Mutating a minibinder against a Parvimonas PqqD family protein

The target is a PqqD family protein from Parvimonas, or possibly one domain of it: MNDIAFIKPQSFLSWQILEDRVIIKNEKDQSYFEFKDTGFEIIRMILCEEVNIRLIVDRISKIYNVDFNVLLSDVEEFLSNLIKDKLVYI

The starting design was a 91-residue minibinder: QNATRINEVHESKDPSKPGVAFVDGDDAALIIIHRPGEPLNAIPLEKPSPEVRRLKRELREAVEEGDEERAEELAEELAEAAEEQAEEEQQ

In silico complex, binder last:
């Protein structure tokens, strides 16, 4: 995955950020998603900032004190699933 | 799993009607309301009122029976009840 490309939310999303989770509605297919824990932190960055994979992994690794390279693989898989669900693009 | 698809969803084919989704916990509920032209409104209720619990149960039943008119009425009632409970808890 290109780790310097920005990850952007699809334009057809509606969303709300709560204290401990994010709720997203995909308005093209009327599907709803709930993001908690690590997923909450990642999706919040994507919705509120311009972030690439490097920045996401760097920030998450500091929050959970986890090795960058171990975390990178997990974050790439998570982002691939978001792309598959048509929530984000690169 | 950090991202979960919400499976209990009621959307009307009428674009003027609200969509409602919900996630149950043991005693808590998250009621998600999307009224046309308005932002998504996700309402966490730690102790849903008897009225919210009843409306949620009846909505689920109407959907299972395929009673679309009843389901649309119940979805609007549930949205209003959840919003009212949330307002009362803020005071």
């Amino acid at each position: 995955m290109n780790d310097i490309a920005f990850i952007k939310p699809q334009s057809f999303l509606s969303w709300q950020i709560l204290e401990d989770r994010v709720i997203i509605k995909n308005e093209k297919d009327q599907s709803y998603f709930e993001f908690k824990d690590t997923g909450f932190e990642i999706i919040r960055m994507i919705l509120c900032e311009e972030v690439n994979i490097r920045l996401i992994v760097d920030r998450i690794s500091k929050i959970y004190n986890v090795d960058f390279n171990v975390l990178l693989s997990d974050v790439e898989e998570f982002l691939s699933n978001l792309i598959k669900d048509k929530l984000v693009y690169i | 799993q950090n991202a979960t698809r919400i499976n209990e969803v009621h959307e009307s084919k009428d674009p003027s009607k609200p969509g409602v989704a919900f996630v149950d916990g043991d005693d808590a509920a998250l009621i998600i309301i999307h009224r046309p032209g308005e932002p998504l409104n996700a309402i966490p209720l730690e102790k849903p009122s008897p009225e919210v619990r009843r409306l949620k149960r009846e909505l689920r039943e109407a959907v299972e029976e395929g009673d679309e008119e009843r389901a649309e009425e119940l979805a609007e009632e549930l949205a209003e009840a959840a919003e009212e409970q949330a307002e009362e808890e803020q005071q």

The site spanned the target's strands around Trp15, Ile23, Lys25 and Tyr32 to Phe35, beside a helical surface bearing Phe78, Leu82 and Asp85. The binder laid its N-terminal loop along one strand and set its own sheet against the neighbouring side chains. All structures and binding changes here were computed, not measured. Every mutation was in the binder, and each variant was compared with the working design, the best one so far.

N2Q+A3R+T4S+N41Y was predicted to improve binding. Ala3 had touched only the target's Phe35, whereas Arg3 also reached Phe33 and formed a salt bridge with Asp85. Binder positions 2 and 4 kept their backbone hydrogen bonds to the target's Lys36 and Glu34, and position 41 still only grazed Gln16. The arginine was a plausible contributor, though the mutations were not separated. This became the working design.

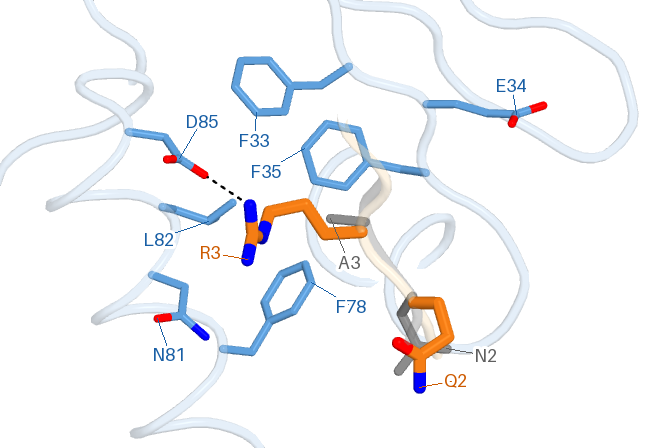
N2Q and A3R near the target's Phe33, Phe35 and Asp85, with old side chains gray, new ones orange and target residues blue. Each close-up shows one of several predicted models, with close polar atoms joined by dashes; only those that persist from model to model count as bonds in the text.

Y41M was predicted to be harmless, with no real gain. Tyr41, on a binder strand, had only brushed the target's Gln16, and methionine found no steady partner. The backbone hydrogen bond to Gln16 passed from the binder's Ala42 to Leu40, suggesting some tolerance in this stretch. Tyr41 stayed.

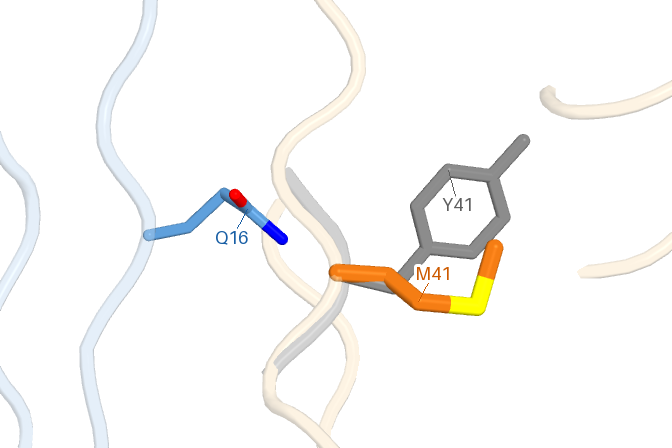
Y41M beside the target's Gln16.

R5N+I6R+A21Y+L30Y was predicted to impair binding severely, and the model could not place the binder reliably. Binder residues Ile6 and Ala21 had rested on the target's Tyr32, Arg5 on Phe33 and Leu30 on Ile23. Adding a charge and bulky rings to this largely nonpolar patch may have crowded it, but no single mutation could be blamed.

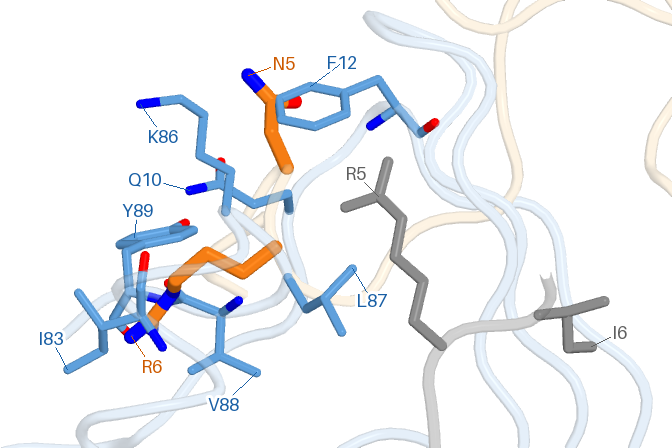
I6R and R5N overlaid on the earlier design's pose, with target residues including Phe12, Lys86 and Leu87.

For S4W+E11V+A21E+I32T, the predicted effect was strongly negative, again with no trustworthy pose. Valine could not reproduce the salt bridge from the binder's Glu11 to the target's Lys25. The mutations at binder positions 21 and 32 also put polar groups where nonpolar ones had met the target's Tyr32 and Ile23. Either change might have mattered, as might the bulk of Trp4.

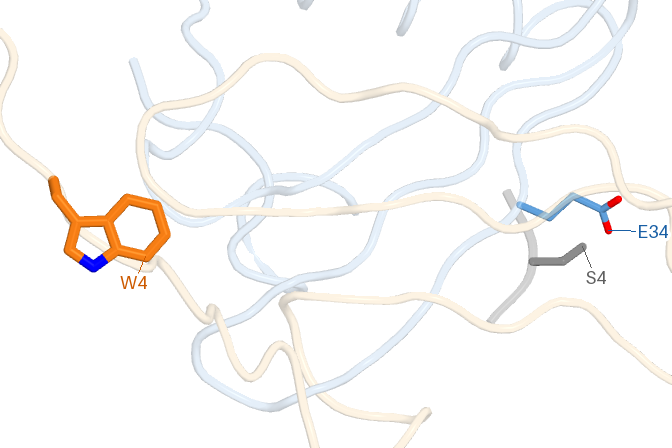
S4W overlaid on the earlier design's pose, beside the target's Glu34.

Predicted binding was much weaker with Q2L+R3L+L30M+L40F. In the binder, Phe40 touched more of the target than Leu40 had, including Gln16 and Tyr32, and Met30 reached Arg21. But Leu2 lost the backbone hydrogen bond to the target's Lys36, Leu3 gave up the salt bridge to Asp85, and the binder's Ile32 came away from Ile23. The added packing apparently did not make up for these losses.

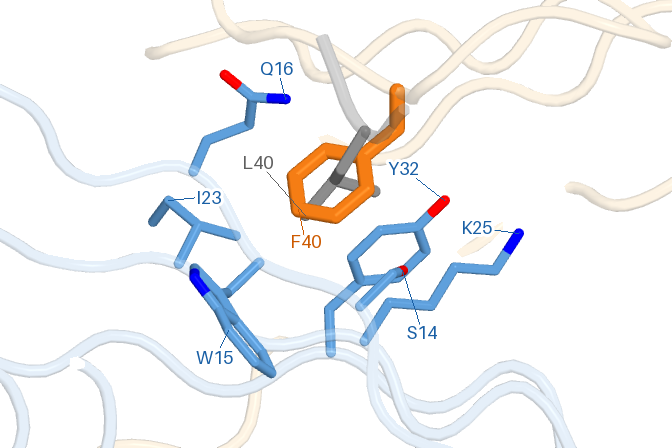
L40F among the target's Ser14, Trp15, Gln16, Ile23, Lys25 and Tyr32.

H34Q alone was predicted to be very harmful, leaving the binder's position uncertain. His34, on a binder strand, had hydrogen-bonded to the target's Lys25 and lain against both Lys25 and Glu27. Glutamine can also form hydrogen bonds, so the flat, rigid shape of the ring may have been what was missed.

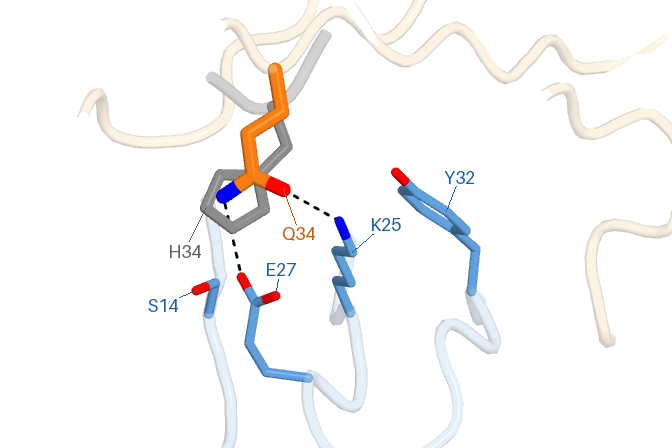
H34Q near the target's Lys25, Glu27 and Tyr32.

S4L+E11D+L30Q+Y41D was predicted to weaken binding greatly, and the binder settled in a different pose. Leu4 lay against the target's Thr38 and Tyr64 instead of pairing with Glu34. The shorter Asp11 had no salt bridge to Lys25, and polar Gln30 left Ile23. The binder's Asp41 paired with the target's Arg21 but sat near the like-charged Glu34. These contacts described the new pose without revealing which mutation caused it.

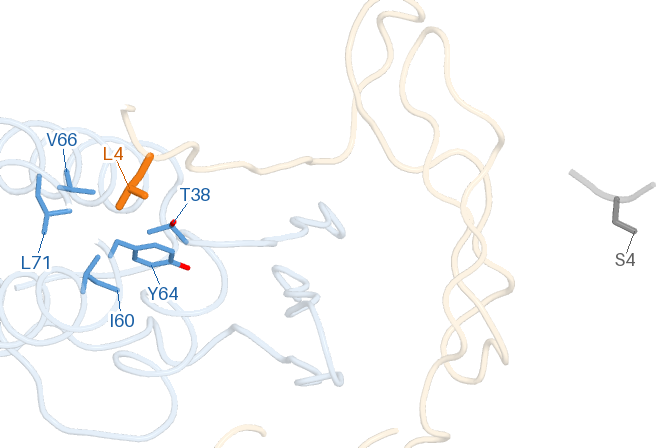
S4L near the target's Thr38 and Tyr64, with the old binder overlaid on the new pose.

The predicted effect of Q1K+Q2M+E11D+L40P was also sharply negative, and no dependable complex emerged. Aspartate again shortened the binder's reach toward the target's Lys25, while proline replaced a leucine that had lain across Ser14, Trp15 and Ile23. Both were plausible liabilities, although neither was separated from the changes at the N-terminus.

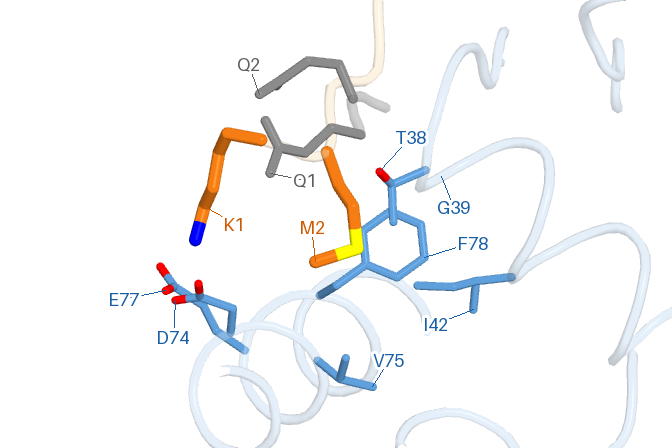
Q2M and Q1K near target residues including Thr38, Gly39, Asp74 and Phe78.

I32F was predicted to impair binding heavily, with no convincing placement of the binder. Its strand residue Ile32 had fitted against the target's Ile23 and Tyr32. Phenylalanine is also hydrophobic, which suggested that shape mattered here and that a broad ring did not suit the space.

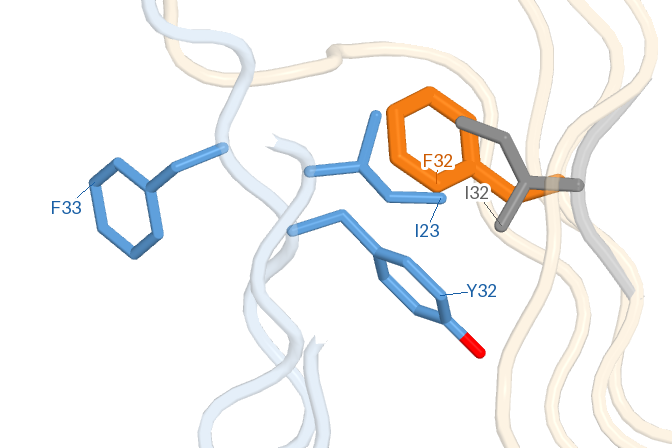
I32F beside the target's Ile23, Tyr32 and Phe33.

With E11G, predicted binding was far weaker and the pose was again unresolved. The binder's Glu11 had combined a salt bridge to the target's Lys25 with a hydrogen bond to Tyr32 and contact with Gln30. Glycine removed that side chain entirely and may also have loosened the loop. This single mutation made the earlier replacements of Glu11 more suspect.

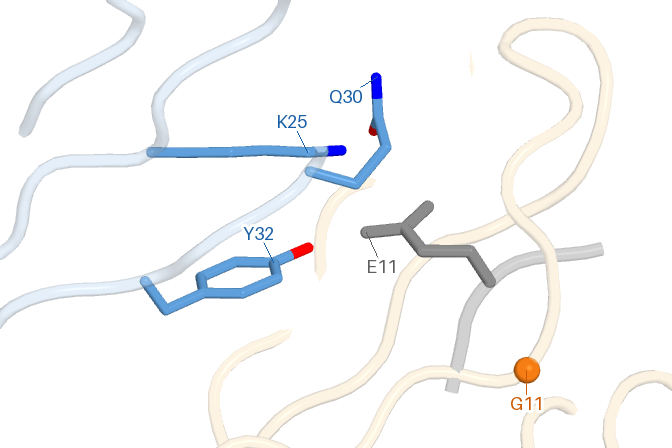
E11G near the target's Lys25, Gln30 and Tyr32.

Q2N+I6D+L30I+H34Q was predicted to be very harmful and gave no reliable pose. It contained H34Q, which had been enough for that outcome by itself. Aspartate at binder position 6 also put a charge where isoleucine had met the target's Tyr32, Phe33 and Glu34, though any additional cost could not be distinguished.

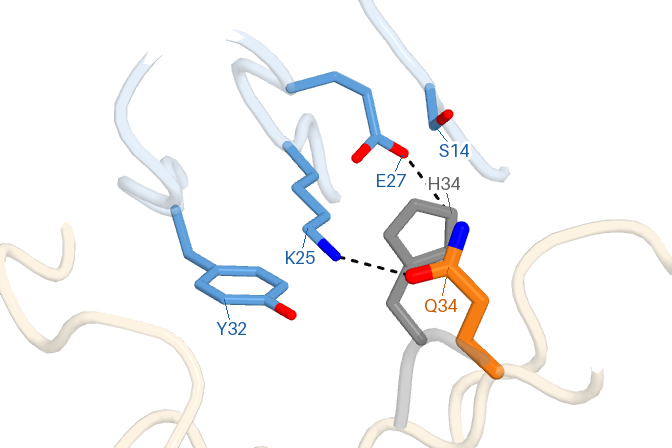
H34Q with the target's Ser14, Lys25, Glu27 and Tyr32.

I6Y was predicted to weaken binding drastically, and the model no longer settled on a complex. The binder's Ile6 had hydrogen-bonded through its backbone to the target's Tyr32 while its side chain lay along Tyr32, Phe33 and Glu34. Tyrosine has the same backbone groups, so the compact, nonpolar side chain was probably what let this loop sit properly.

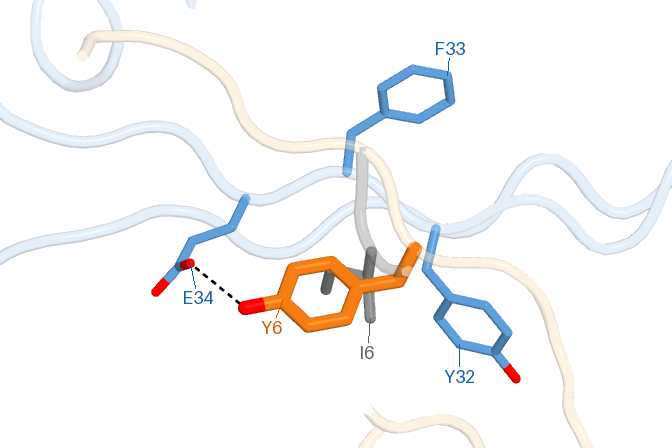
I6Y against the target's Tyr32, Phe33 and Glu34.

Q2N+R3M+H34Y+A42P had a negative predicted effect, though a more moderate one. The binder's Met3 reached the target's Asn81 and Leu82 but lacked the salt bridge to Asp85. Tyr34 kept a ring against the target's Lys25 and Glu27, with its hydrogen bond switching to Glu27. The binder's Pro42 added packing on Ile23 and Gln16, whose backbone hydrogen bond passed to Leu40. Losing the Asp85 or Lys25 bond might explain the decline, but neither was isolated.

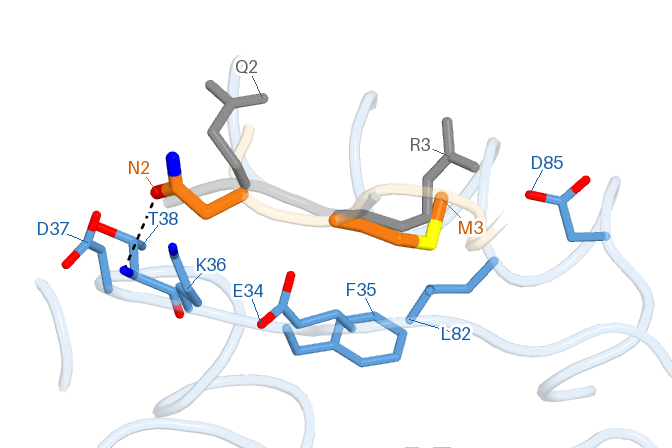
R3M and Q2N near target residues including Phe35, Lys36, Leu82 and Asp85.

R3Y was predicted to strengthen binding. The binder's Tyr3 kept arginine's contacts with the target's Phe33 and Phe35 and extended them to Phe78, Asn81 and Leu82. It also hydrogen-bonded to Asp85 and to the backbone of Asn81 and Leu82. A ring with a hydroxyl tip seemed well suited to this hydrophobic pocket with a polar rim, even without the salt bridge from position 3. This became the working design.

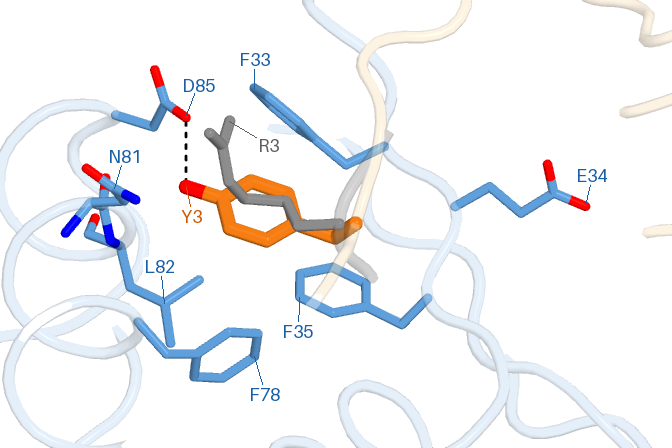
R3Y among the target's Phe33, Phe35, Phe78, Asn81, Leu82 and Asp85.

S4T left predicted binding essentially unchanged. Both residues made the same backbone hydrogen bond to the target's Glu34, so the extra methyl group appeared to matter little. The working design kept Ser4.

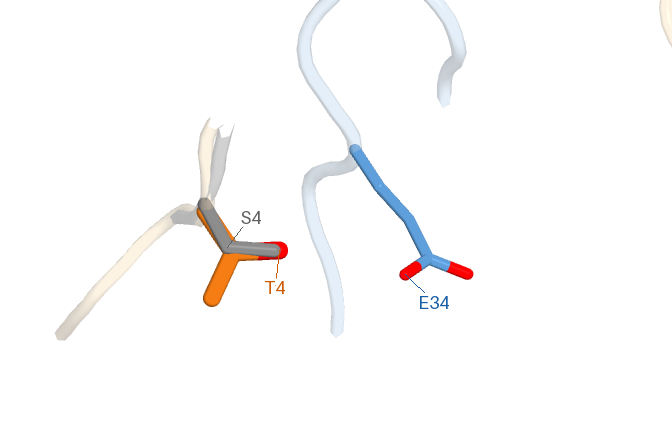
S4T beside the target's Glu34.

Q1S was predicted to be harmless but no improvement. In the working design Gln1 now rested on the target's Phe78, and serine let go of it, while the binder's Glu11 gained some packing on Tyr32. The terminal contact seemed dispensable, and Gln1 stayed.

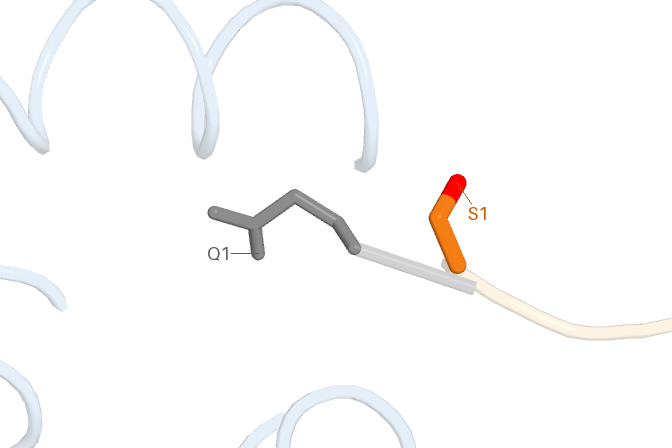
Q1S with the old binder overlaid on the new pose and no target residue close enough to draw.

Y3Q+E11L+G19I+A42V was predicted to impair binding severely, with no credible pose. Glutamine removed the binder's ring from the target's Phe33 and Phe35 pocket, and leucine removed the charge facing Lys25. Both positions had mattered when mutated alone, so little could be learned about the larger residues at binder positions 19 and 42.

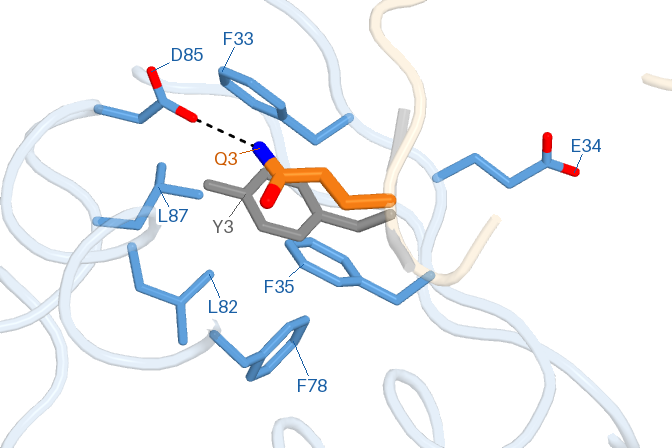
Y3Q near target residues including Phe33, Phe35, Phe78 and Asp85.

Predicted binding fell a long way with S4G+G19E+L30F+I32M. The binder's new Glu19 took over the salt bridge to the target's Lys25 and the hydrogen bond to Tyr32, both of which Glu11 lost. Phe30 left the target's Ile23 for Leu18 and Arg21, and the binder's His34 came off Glu27. Gly4 and Met32 kept their predecessors' contacts. The second glutamate seemed to compete with the first, though its share of the decline was unknown.

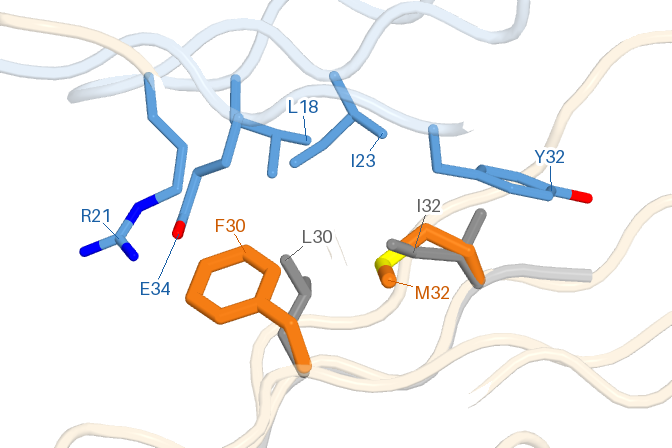
L30F and I32M near the target's Leu18, Arg21, Ile23, Tyr32 and Glu34.

For Q1M, the predicted effect was neutral. The binder's methionine spread beyond the target's Phe78 onto Thr38, Ile42, Asp74 and Val75. Those new contacts did not explain the lack of benefit, although a chain end may be too mobile to gain much from them. Gln1 was retained.

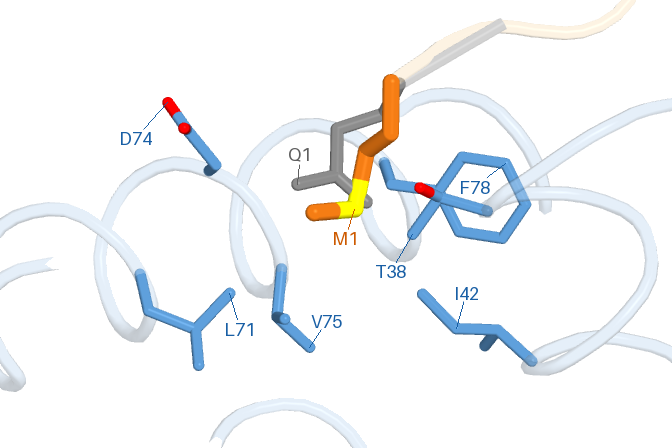
Q1M among target residues including Thr38, Ile42, Asp74, Val75 and Phe78.

The best design overall was therefore the R3Y variant, carrying N2Q+A3Y+T4S+N41Y relative to the start. It had a confidently modelled interface and stronger predicted binding than the starting design.

Its sequence was: QQYSRINEVHESKDPSKPGVAFVDGDDAALIIIHRPGEPLYAIPLEKPSPEVRRLKRELREAVEEGDEERAEELAEELAEAAEEQAEEEQQ

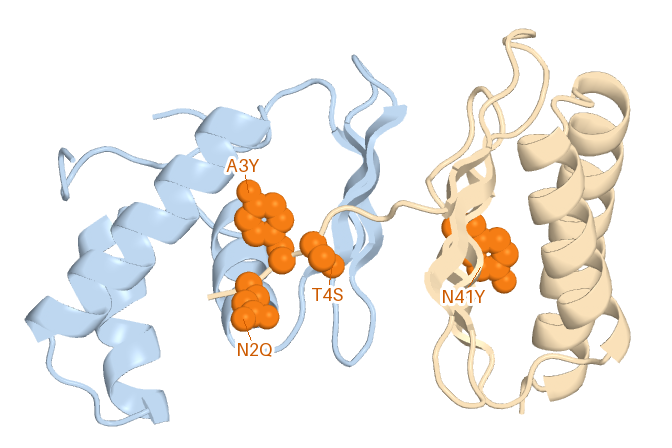
The final complex, with the target pale blue, the binder pale orange and side chains that differ from the start shown as orange spheres.

For this target, the predictions favor an N-terminal binder loop that pairs through its backbone at positions 4 and 6 with the target's Glu34 and Tyr32. They favor tyrosine at position 3, filling the pocket lined by the target's Phe33, Phe35, Phe78 and Leu82 while hydrogen-bonding to Asp85. In the final model, the binder's Arg5 also formed a salt bridge with that aspartate.

Around the target's Tyr32 and Ile23, the predictions favor compact, nonpolar side chains, especially isoleucine at binder positions 6 and 32. The binder's Val9, Ala21, Leu30 and Leu40 completed this surface, though none was tested alone. Facing the target's Lys25, they favor glutamate at position 11 and histidine at position 34. Binder positions 1, 4 and 41 tolerated the single substitutions tried, without predicted gain.

The changes to avoid, by these predictions, are the aromatic rings tried at positions 6 and 32, loss of the Glu11 carboxylate and glutamine in place of His34. A second acid competing for the target's Lys25 also looked risky, on less direct evidence. Extra hydrophobic contact alone did not reliably improve predicted binding, and the clearest gain came from a side chain that matched both the nonpolar and polar parts of its pocket.